A tryptophan on a loop sits at the centre of this site, with charged helical surface to one side and a proline, a tyrosine and a leucine to the other. It belongs to the target, a replicative helicase loader/inhibitor from Bacillota, possibly shown here as a single domain.

Target sequence: MTNEQCQKMLDIIVGVYPSFLNGRDPKIVFRAWYRYLKDSDYEDTMKNLDKWIEENTYPPTIRDIKPWDPYAGLRKQ

Starting binder, a nanobody: EVQLVESGGGLVQPGGSLRLSCAASGVTFSRSGMGWFRQAPGKGREFVATHERRGSIVRTNYADSVKGRFTISRDNAGNSVYLQMNSLRAEDTAVYYCLFDPDPGGSLYEENQYWGQGTQVTVSS

Predicted complex (target, then binder):
């Protein structure tokens, strides 16, 4: 996903879950999330986020919405 | 230690069917990815199909070249994955590898993907 896509996703999480930032600097939260999601597909991540919002009253972690990359082992070698 | 046991490969005529099986030994997972990749002679491994489980949520995905012909499924215990291959074509000839990921999308520290030894599928007249 792009930088702009990651920001758009995080804006949705902040909008849905008022406790998500928990007093943290939004720039620090963005840098941390983008580090782990920059190589992930935006549409697949948003499908996971939509499902999370449907089923949960608390905000997700990165692990809860990061899409599976079945190619990861092949790219590391 | 995870061990993967693949079976079901063989020689089949065009238009025929095969069912591949892969069993992961030793564990039941509420969150795991399983799937199939294939490698034709002189080519890299290509994606075929995946079955991702996150608790009660299940997602399947297929390469465009196999959609409508191949079906991935998993047994109720979630330790075995199957690939039903119908309407087989010569271009489906490859070594098929089972993939297992015990923590799909969740590992921020390491990726623990396991691969089977492969099973040969040959589609020939």
């Amino acid at each position: 996903m792009t930088n702009e896509q990651c920001q758009k996703m995080l804006d949705i999480i902040v909008g849905v879950y008022p406790s998500f930032l928990n007093g943290r600097d939004p720039k620090i939260v963005f840098r941390a999330w983008y580090r782990y999601l920059k190589d992930s597909d935006y549409e697949d991540t948003m499908k996971n986020l939509d499902k999370w919002i449907e089923e949960n009253t608390y905000p997700p972690t990165i692990r809860d919405i990061k899409p599976w990359d079945p190619y990861a082992g092949l790219r590391k070698q | 230690e995870v061990q993967l046991v693949e079976s079901g490969g063989g020689l089949v005529q065009p238009g025929g069917s095969l069912r591949l099986s892969c069993a992961a030994s030793g564990v039941t997972f509420s969150r795991s990815g399983m799937g199939w990749f294939r490698q034709a002679p002189g080519k890299g491994r290509e994606f075929v199909a995946t079955h991702e489980r996150r608790g009660s949520i299940v997602r399947t995905n297929y390469a465009d070249s196999v959609k409508g012909r191949f079906t991935i499924s998993r047994d109720n215990a979630g330790n075995s994955v199957y690939l039903q291959m119908n309407s087989l074509r010569a271009e489906d000839t490859a070594v098929y590898y089972c993939l297992f990921d015990p923590d799909p999308g969740g590992s921020l520290y390491e990726e623990n993907q396991y691969w089977g030894q492969g099973t040969q599928v040959t589609v020939s007249s």

Numbering runs sequentially along each chain and follows no antibody scheme. Every structure and every effect on binding here comes from computational prediction, and none is measured.

At the start, binder T50, E52, L99, D101 and P104 surround that tryptophan, W68, while framework residues cover target P70, Y71 and L74. Each variant edits the incumbent, the best binder so far, and is compared with it.

M34N changes a CDR1 methionine that only grazes target W68. Predicted affinity following the edit is maintained. The asparagine is just as peripheral, which may explain the tolerance. Elsewhere, binder S56 gains a hydrogen bond to target E55, and binder E111 leaves target A72. The starting design remains the incumbent.

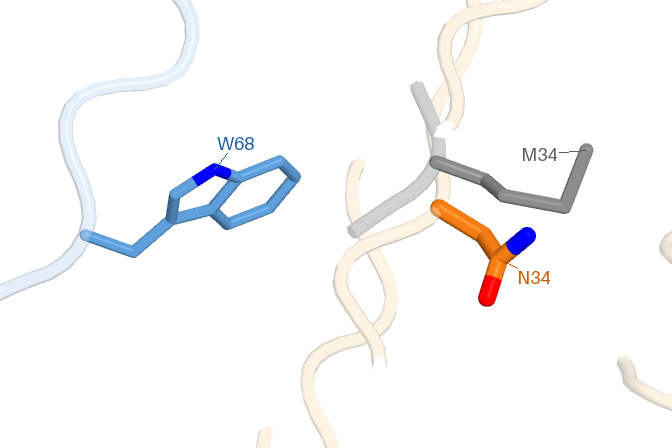
M34N beside target W68, with the old side chain in gray, the new one in orange and the target in blue. Only one of the repeated predictions is pictured each time, with dashes for its possible hydrogen bonds; the text follows the consensus of the predictions, so the two can differ.

R31Y/P104F replaces a CDR1 arginine that bonds to the backbone of target R63, close to its like charge, and a CDR3 proline resting on target W68. Consider this pair, which tends to improve modelled binding and is carried forward. Binder Y31 lies against target R63 and D64 and hydrogen-bonds to D64, while binder F104 covers W68 and bonds to R63 through its own backbone. Relief of repulsion and broader aromatic packing are both plausible, but neither edit is isolated.

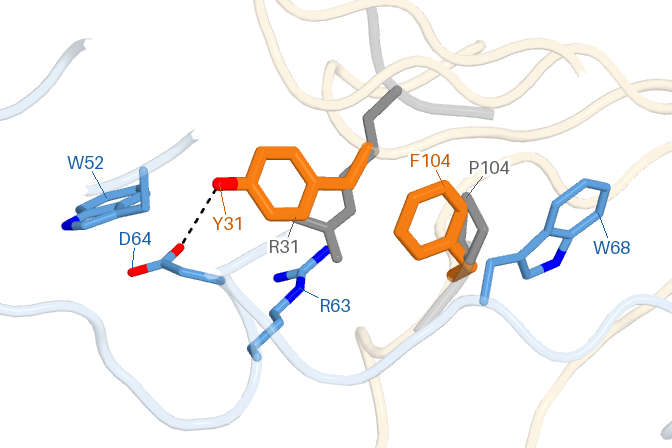
R31Y/P104F with target W52, R63, D64 and W68.

Y31Q/R54Y/R59K alters that tyrosine and two CDR2 arginines: R54 bonds to the target backbone at R63, D64 and K66, and R59 forms a salt bridge with target D44. The combination likely disfavors complex formation strongly and is dropped. No reliable binding geometry emerges, perhaps because several polar anchors are disturbed at once.

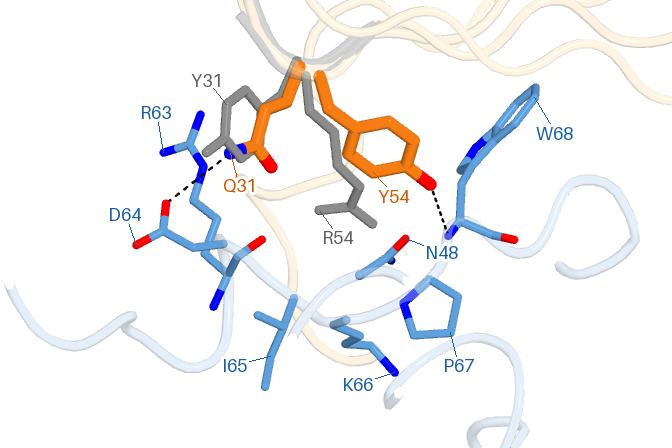
R54Y and Y31Q with target N48 and the stretch from R63 to W68.

D101E/G105A edits CDR3, where D101 both touches and hydrogen-bonds to target W68, and the G105 backbone bonds to target R63. What the pair produces is essentially unaltered predicted binding, so the incumbent stays. Both new residues keep those contacts, and the alanine adds packing against R63. Binder Y31 and F104 each lose a contact with that arginine, so gains and losses may cancel.

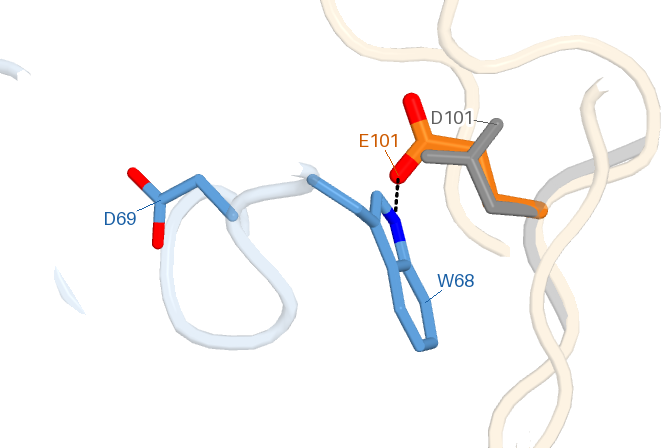
D101E with target W68 and D69.

D101G/G106A/L108V removes the same aspartate from target W68, enlarges a CDR3 glycine at the fringe of target R63, and shortens a leucine lying on target Y36 and R63. Computed affinity falls sharply relative to the incumbent, which stands. The binder cannot be placed with confidence. Lost side-chain contacts or altered loop flexibility could be responsible.

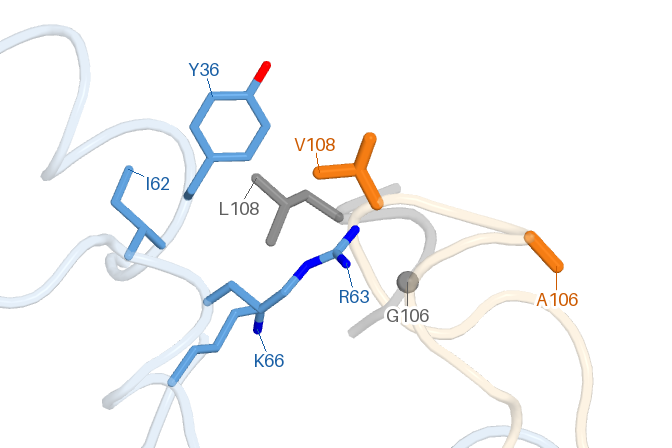
L108V and G106A with target Y36, I62, R63 and K66.

V58Y enlarges a CDR2 valine that has no lasting contact with the target. This edit tends to worsen predicted binding and is set aside. The pose becomes uncertain, and the contacts do not explain why, although an indirect effect on binder neighbours I57 and R59 is conceivable.

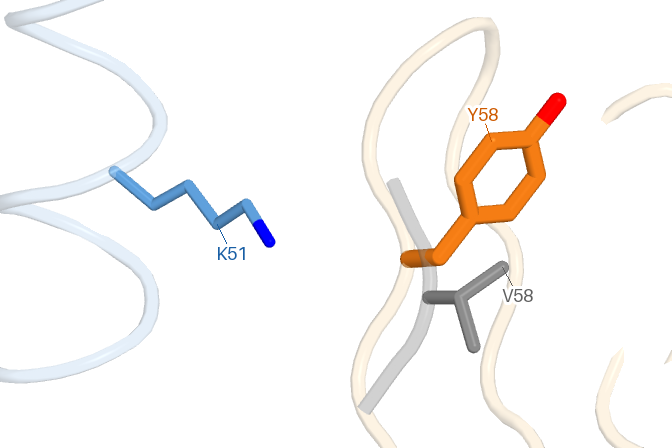
V58Y with target K51.

D101F puts an aromatic ring in place of the CDR3 carboxylate bonded to target W68. It likely disfavors complex formation by a wide margin and is not kept. No dependable pose results. Phenylalanine is bulky and cannot accept the hydrogen bond that aspartate and glutamate both make, suggesting that this side of the tryptophan needs a polar partner.

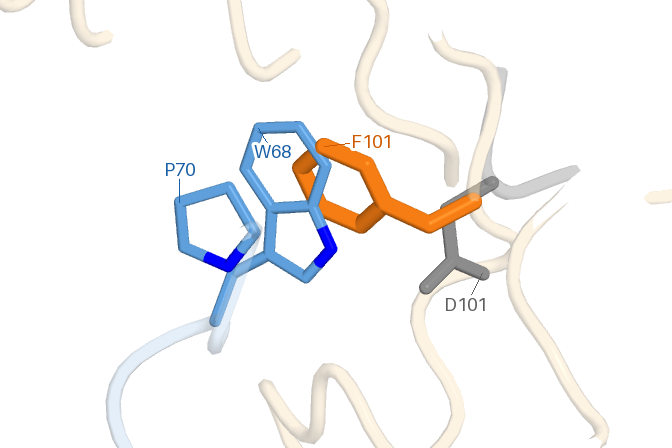
D101F laid onto the earlier design's pose, with target W68 and P70.

E111D shortens a CDR3 glutamate that leans on target A72. What it produces in the model is unaltered binding, and the incumbent is retained. The aspartate merely brushes target W68, D69 and K76, so the glutamate's packing probably contributes little.

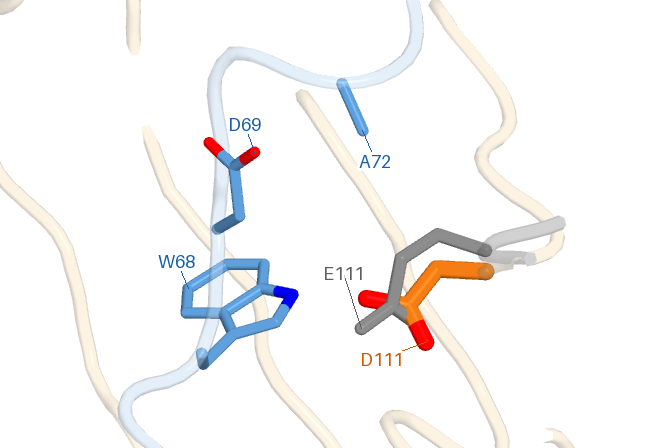
E111D with target W68, D69 and A72.

D103F replaces the CDR3 aspartate that forms a salt bridge with target R63. Expected affinity drops steeply against the incumbent, and the edit is discarded. The complex has no well-defined arrangement. Because the edit stands alone, it suggests that the charge pair matters, though the ring's bulk may also hurt.

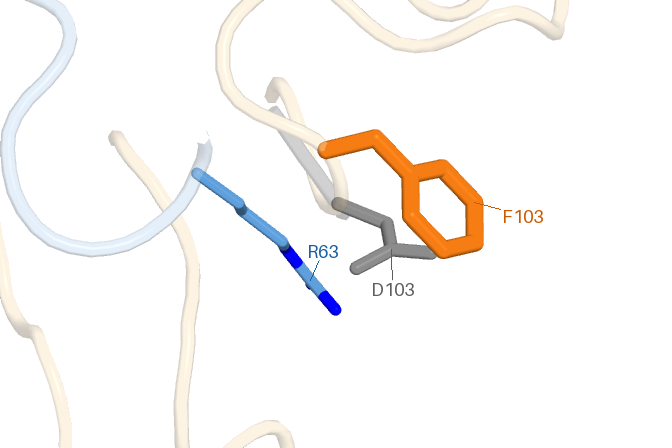
D103F with target R63.

F29S/F104I/E111R changes a CDR1 phenylalanine with no stable target contact, the CDR3 ring on target W68, and the glutamate on target A72. Together these tend to worsen modelled binding, and none is kept. Binder I104 still meets W68 but lacks the backbone bond to target R63, as does binder G105, and the new arginine only skims target A72 and K76. A looser hold on R63 may be the cause, or the loss of F29 may unsettle CDR1.

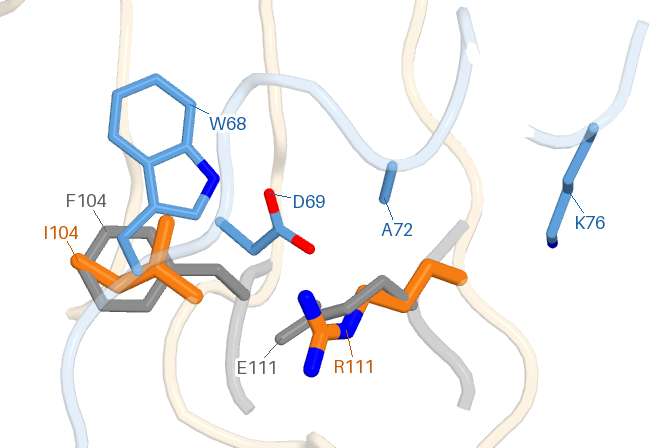
F104I and E111R with target W68, D69, A72 and K76.

G33D adds a charged side chain to a CDR1 glycine just within reach of target W68. The edit likely disfavors complex formation heavily, so glycine stays. The binder finds no convincing placement, possibly because there is little room beside the tryptophan for a carboxylate and the water it needs.

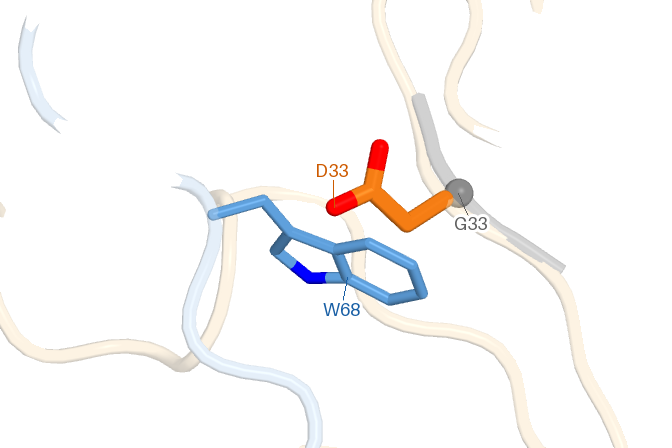
G33D laid onto the earlier design's pose, with target W68.

G55R adds a charged side chain to a CDR2 glycine that makes no consistent target contact. What it produces is tighter predicted binding, and it joins the incumbent. The arginine lies against target W52 and forms a salt bridge with target D64. Binder R54 trades its bonds to the R63 and D64 backbone for packing on D64, and binder I57 reaches W52. An aromatic ring near an acid suits arginine's flat, cationic end, which probably explains the gain.

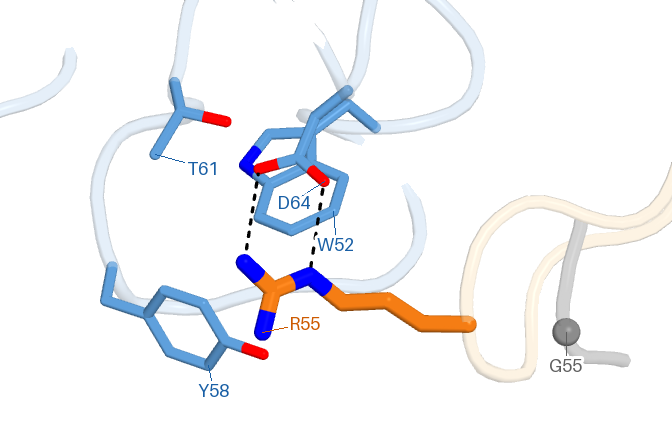
G55R with target W52, Y58, T61 and D64.

G33R/G105S gives side chains to two glycines that lightly touch target W68 and R63, respectively. Predicted affinity decreases greatly, and the incumbent holds. No trustworthy pose is available. Since variants with either charge at binder position 33 fare badly, crowding there is a reasonable guess, but the serine's share is unknown.

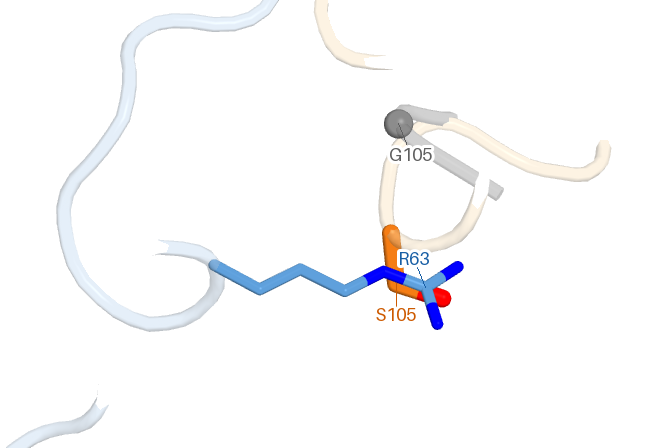
G105S laid onto the earlier design's pose, with target R63.

L99F/G105L/G106S enlarges three CDR3 residues: a leucine seated on target W68 and P70, and two glycines at the edge of target R63. This set tends to worsen computed binding severely and is dropped. The docking is unresolved. The ring may overfill the space by the tryptophan, or the loop may need conformations that glycine allows.

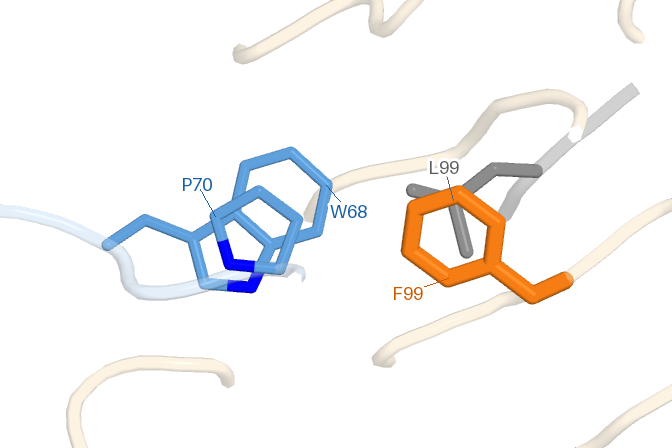
L99F with target W68 and P70.

S56N/I57V/E111Y changes a CDR2 serine with no regular partner, its neighbour on target K51, W52 and E55, and the CDR3 glutamate on target A72. The trio likely favors complex formation and is carried forward. Binder N56 hydrogen-bonds to target N56 and the backbone of target E55, the valine retains K51 and W52, and the tyrosine spans target A72 and K76. Added contact at either edge of the site could account for the gain.

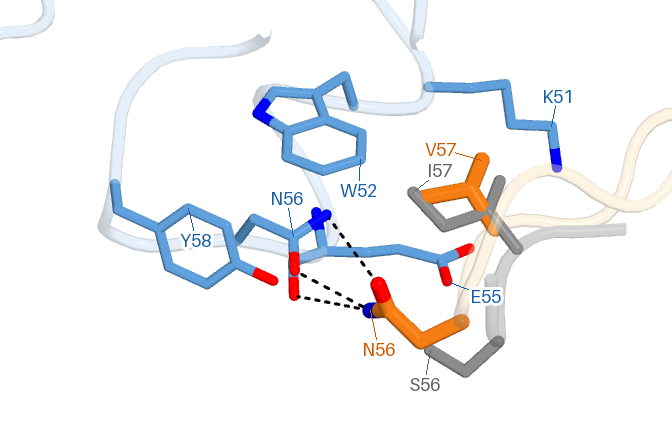
I57V and S56N with target K51, W52, E55, N56 and Y58.

E52I swaps a CDR2 glutamate lying against target W68 for a branched hydrocarbon. What it produces is much weaker predicted binding, so glutamate is retained. Isoleucine still touches W68, but binder R59 loses its salt bridge and hydrogen bond to target D44, shifting toward target N48 and K51, and binder Y111 leaves target K76. The glutamate may help position R59, a job that hydrophobic packing cannot do.

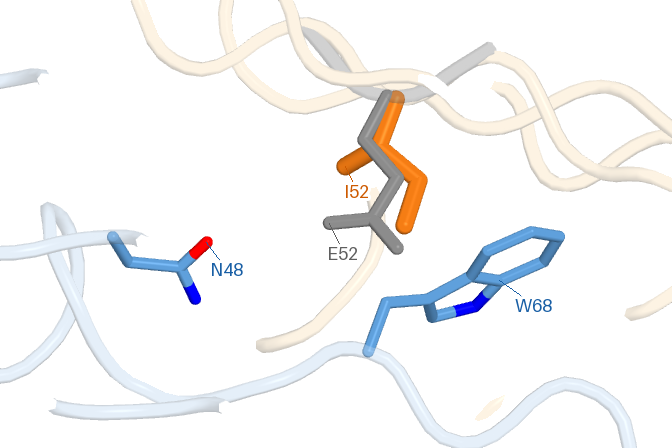
E52I with target N48 and W68.

D101E, now alone, lengthens the CDR3 acid that touches and bonds to target W68. Predicted affinity increases over the incumbent, and the edit is adopted. Glutamate preserves both interactions, while binder L108 gains packing against target Y36. The extra methylene may let the loop settle better. The earlier neutral result came with G105A and a different background, either of which could mask a benefit.

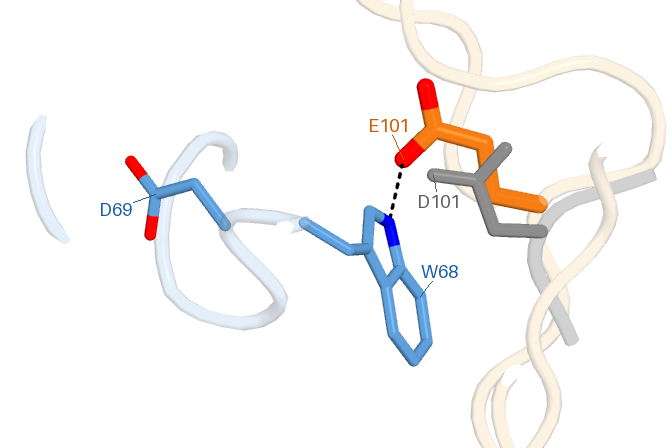
D101E with target W68 and D69.

S30D places an acid at a CDR1 position with no persistent target contact. It tends to leave modelled binding alone and is not taken up. The aspartate finds no partner either, as expected for a position outside the interface.

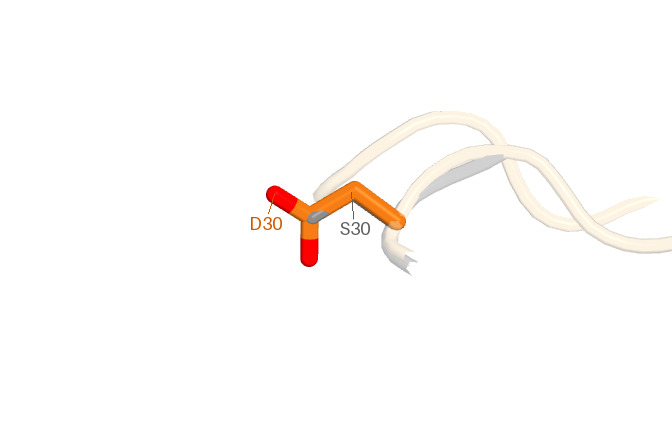
S30D, with no target residue close enough to be drawn.

R54H replaces the CDR2 arginine that rests on target D64 and bonds to the backbone of target K66. It likely leaves complex formation unaffected, and the incumbent stays. Histidine keeps the D64 packing and loses the K66 bond, while binder E52 gains a bond to the backbone of target W68, which may compensate.

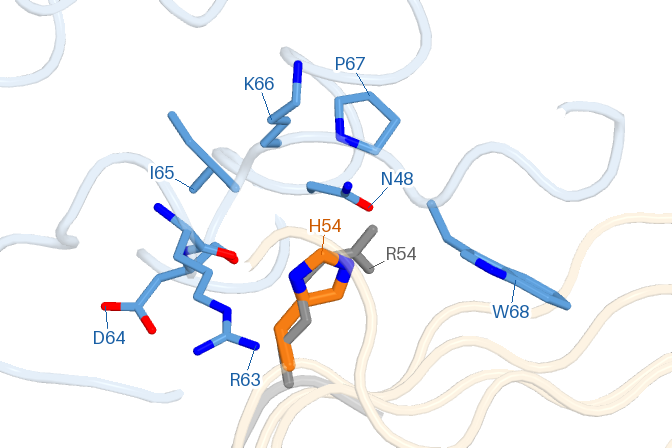
R54H with target N48 and the stretch from R63 to W68.

The best design overall carries R31Y/G55R/S56N/I57V/D101E/P104F/E111Y. It is predicted to bind far better than the start, with a confidently modelled interface.

Final sequence: EVQLVESGGGLVQPGGSLRLSCAASGVTFSYSGMGWFRQAPGKGREFVATHERRRNVVRTNYADSVKGRFTISRDNAGNSVYLQMNSLRAEDTAVYYCLFEPDFGGSLYEYNQYWGQGTQVTVSS

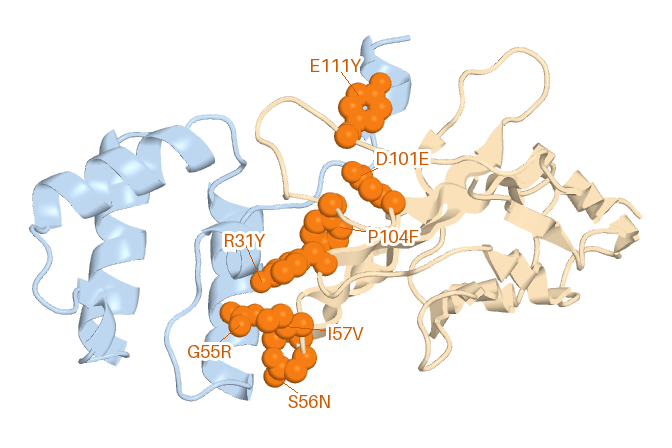
The whole final complex, with the target in pale blue, the binder in pale orange and side chains that differ from the start as orange spheres.

The predictions favor a mixed polar and hydrophobic enclosure for target W68: an acid at binder position 101, preferably glutamate in the final background, glutamate at 52, and packing from T50, L99 and F104. Binder F37, R45, F47 and W115 cover the adjoining target P70, Y71 and L74, though no variant tests them.

Around target R63 and D64, the favored binder offers complementary charges, with D103 facing the arginine and R55 reaching both the aspartate and target W52. Binder R59 pairs with target D44. Binder Y31 and F104 are supported as a pair, and N56, V57 and Y111 as a group that extends the edges of the interface. Positions 30, 34, 54 and 111 tolerate the single edits tried.

The predictions argue against hydrophobic replacements for the binder's acids at 52, 101 and 103, against a charged side chain in place of G33, and against tyrosine at 58. On the weaker evidence of combined edits, they also discourage enlarging L99 together with G105 and G106, or replacing Y31, R54 and R59 at once.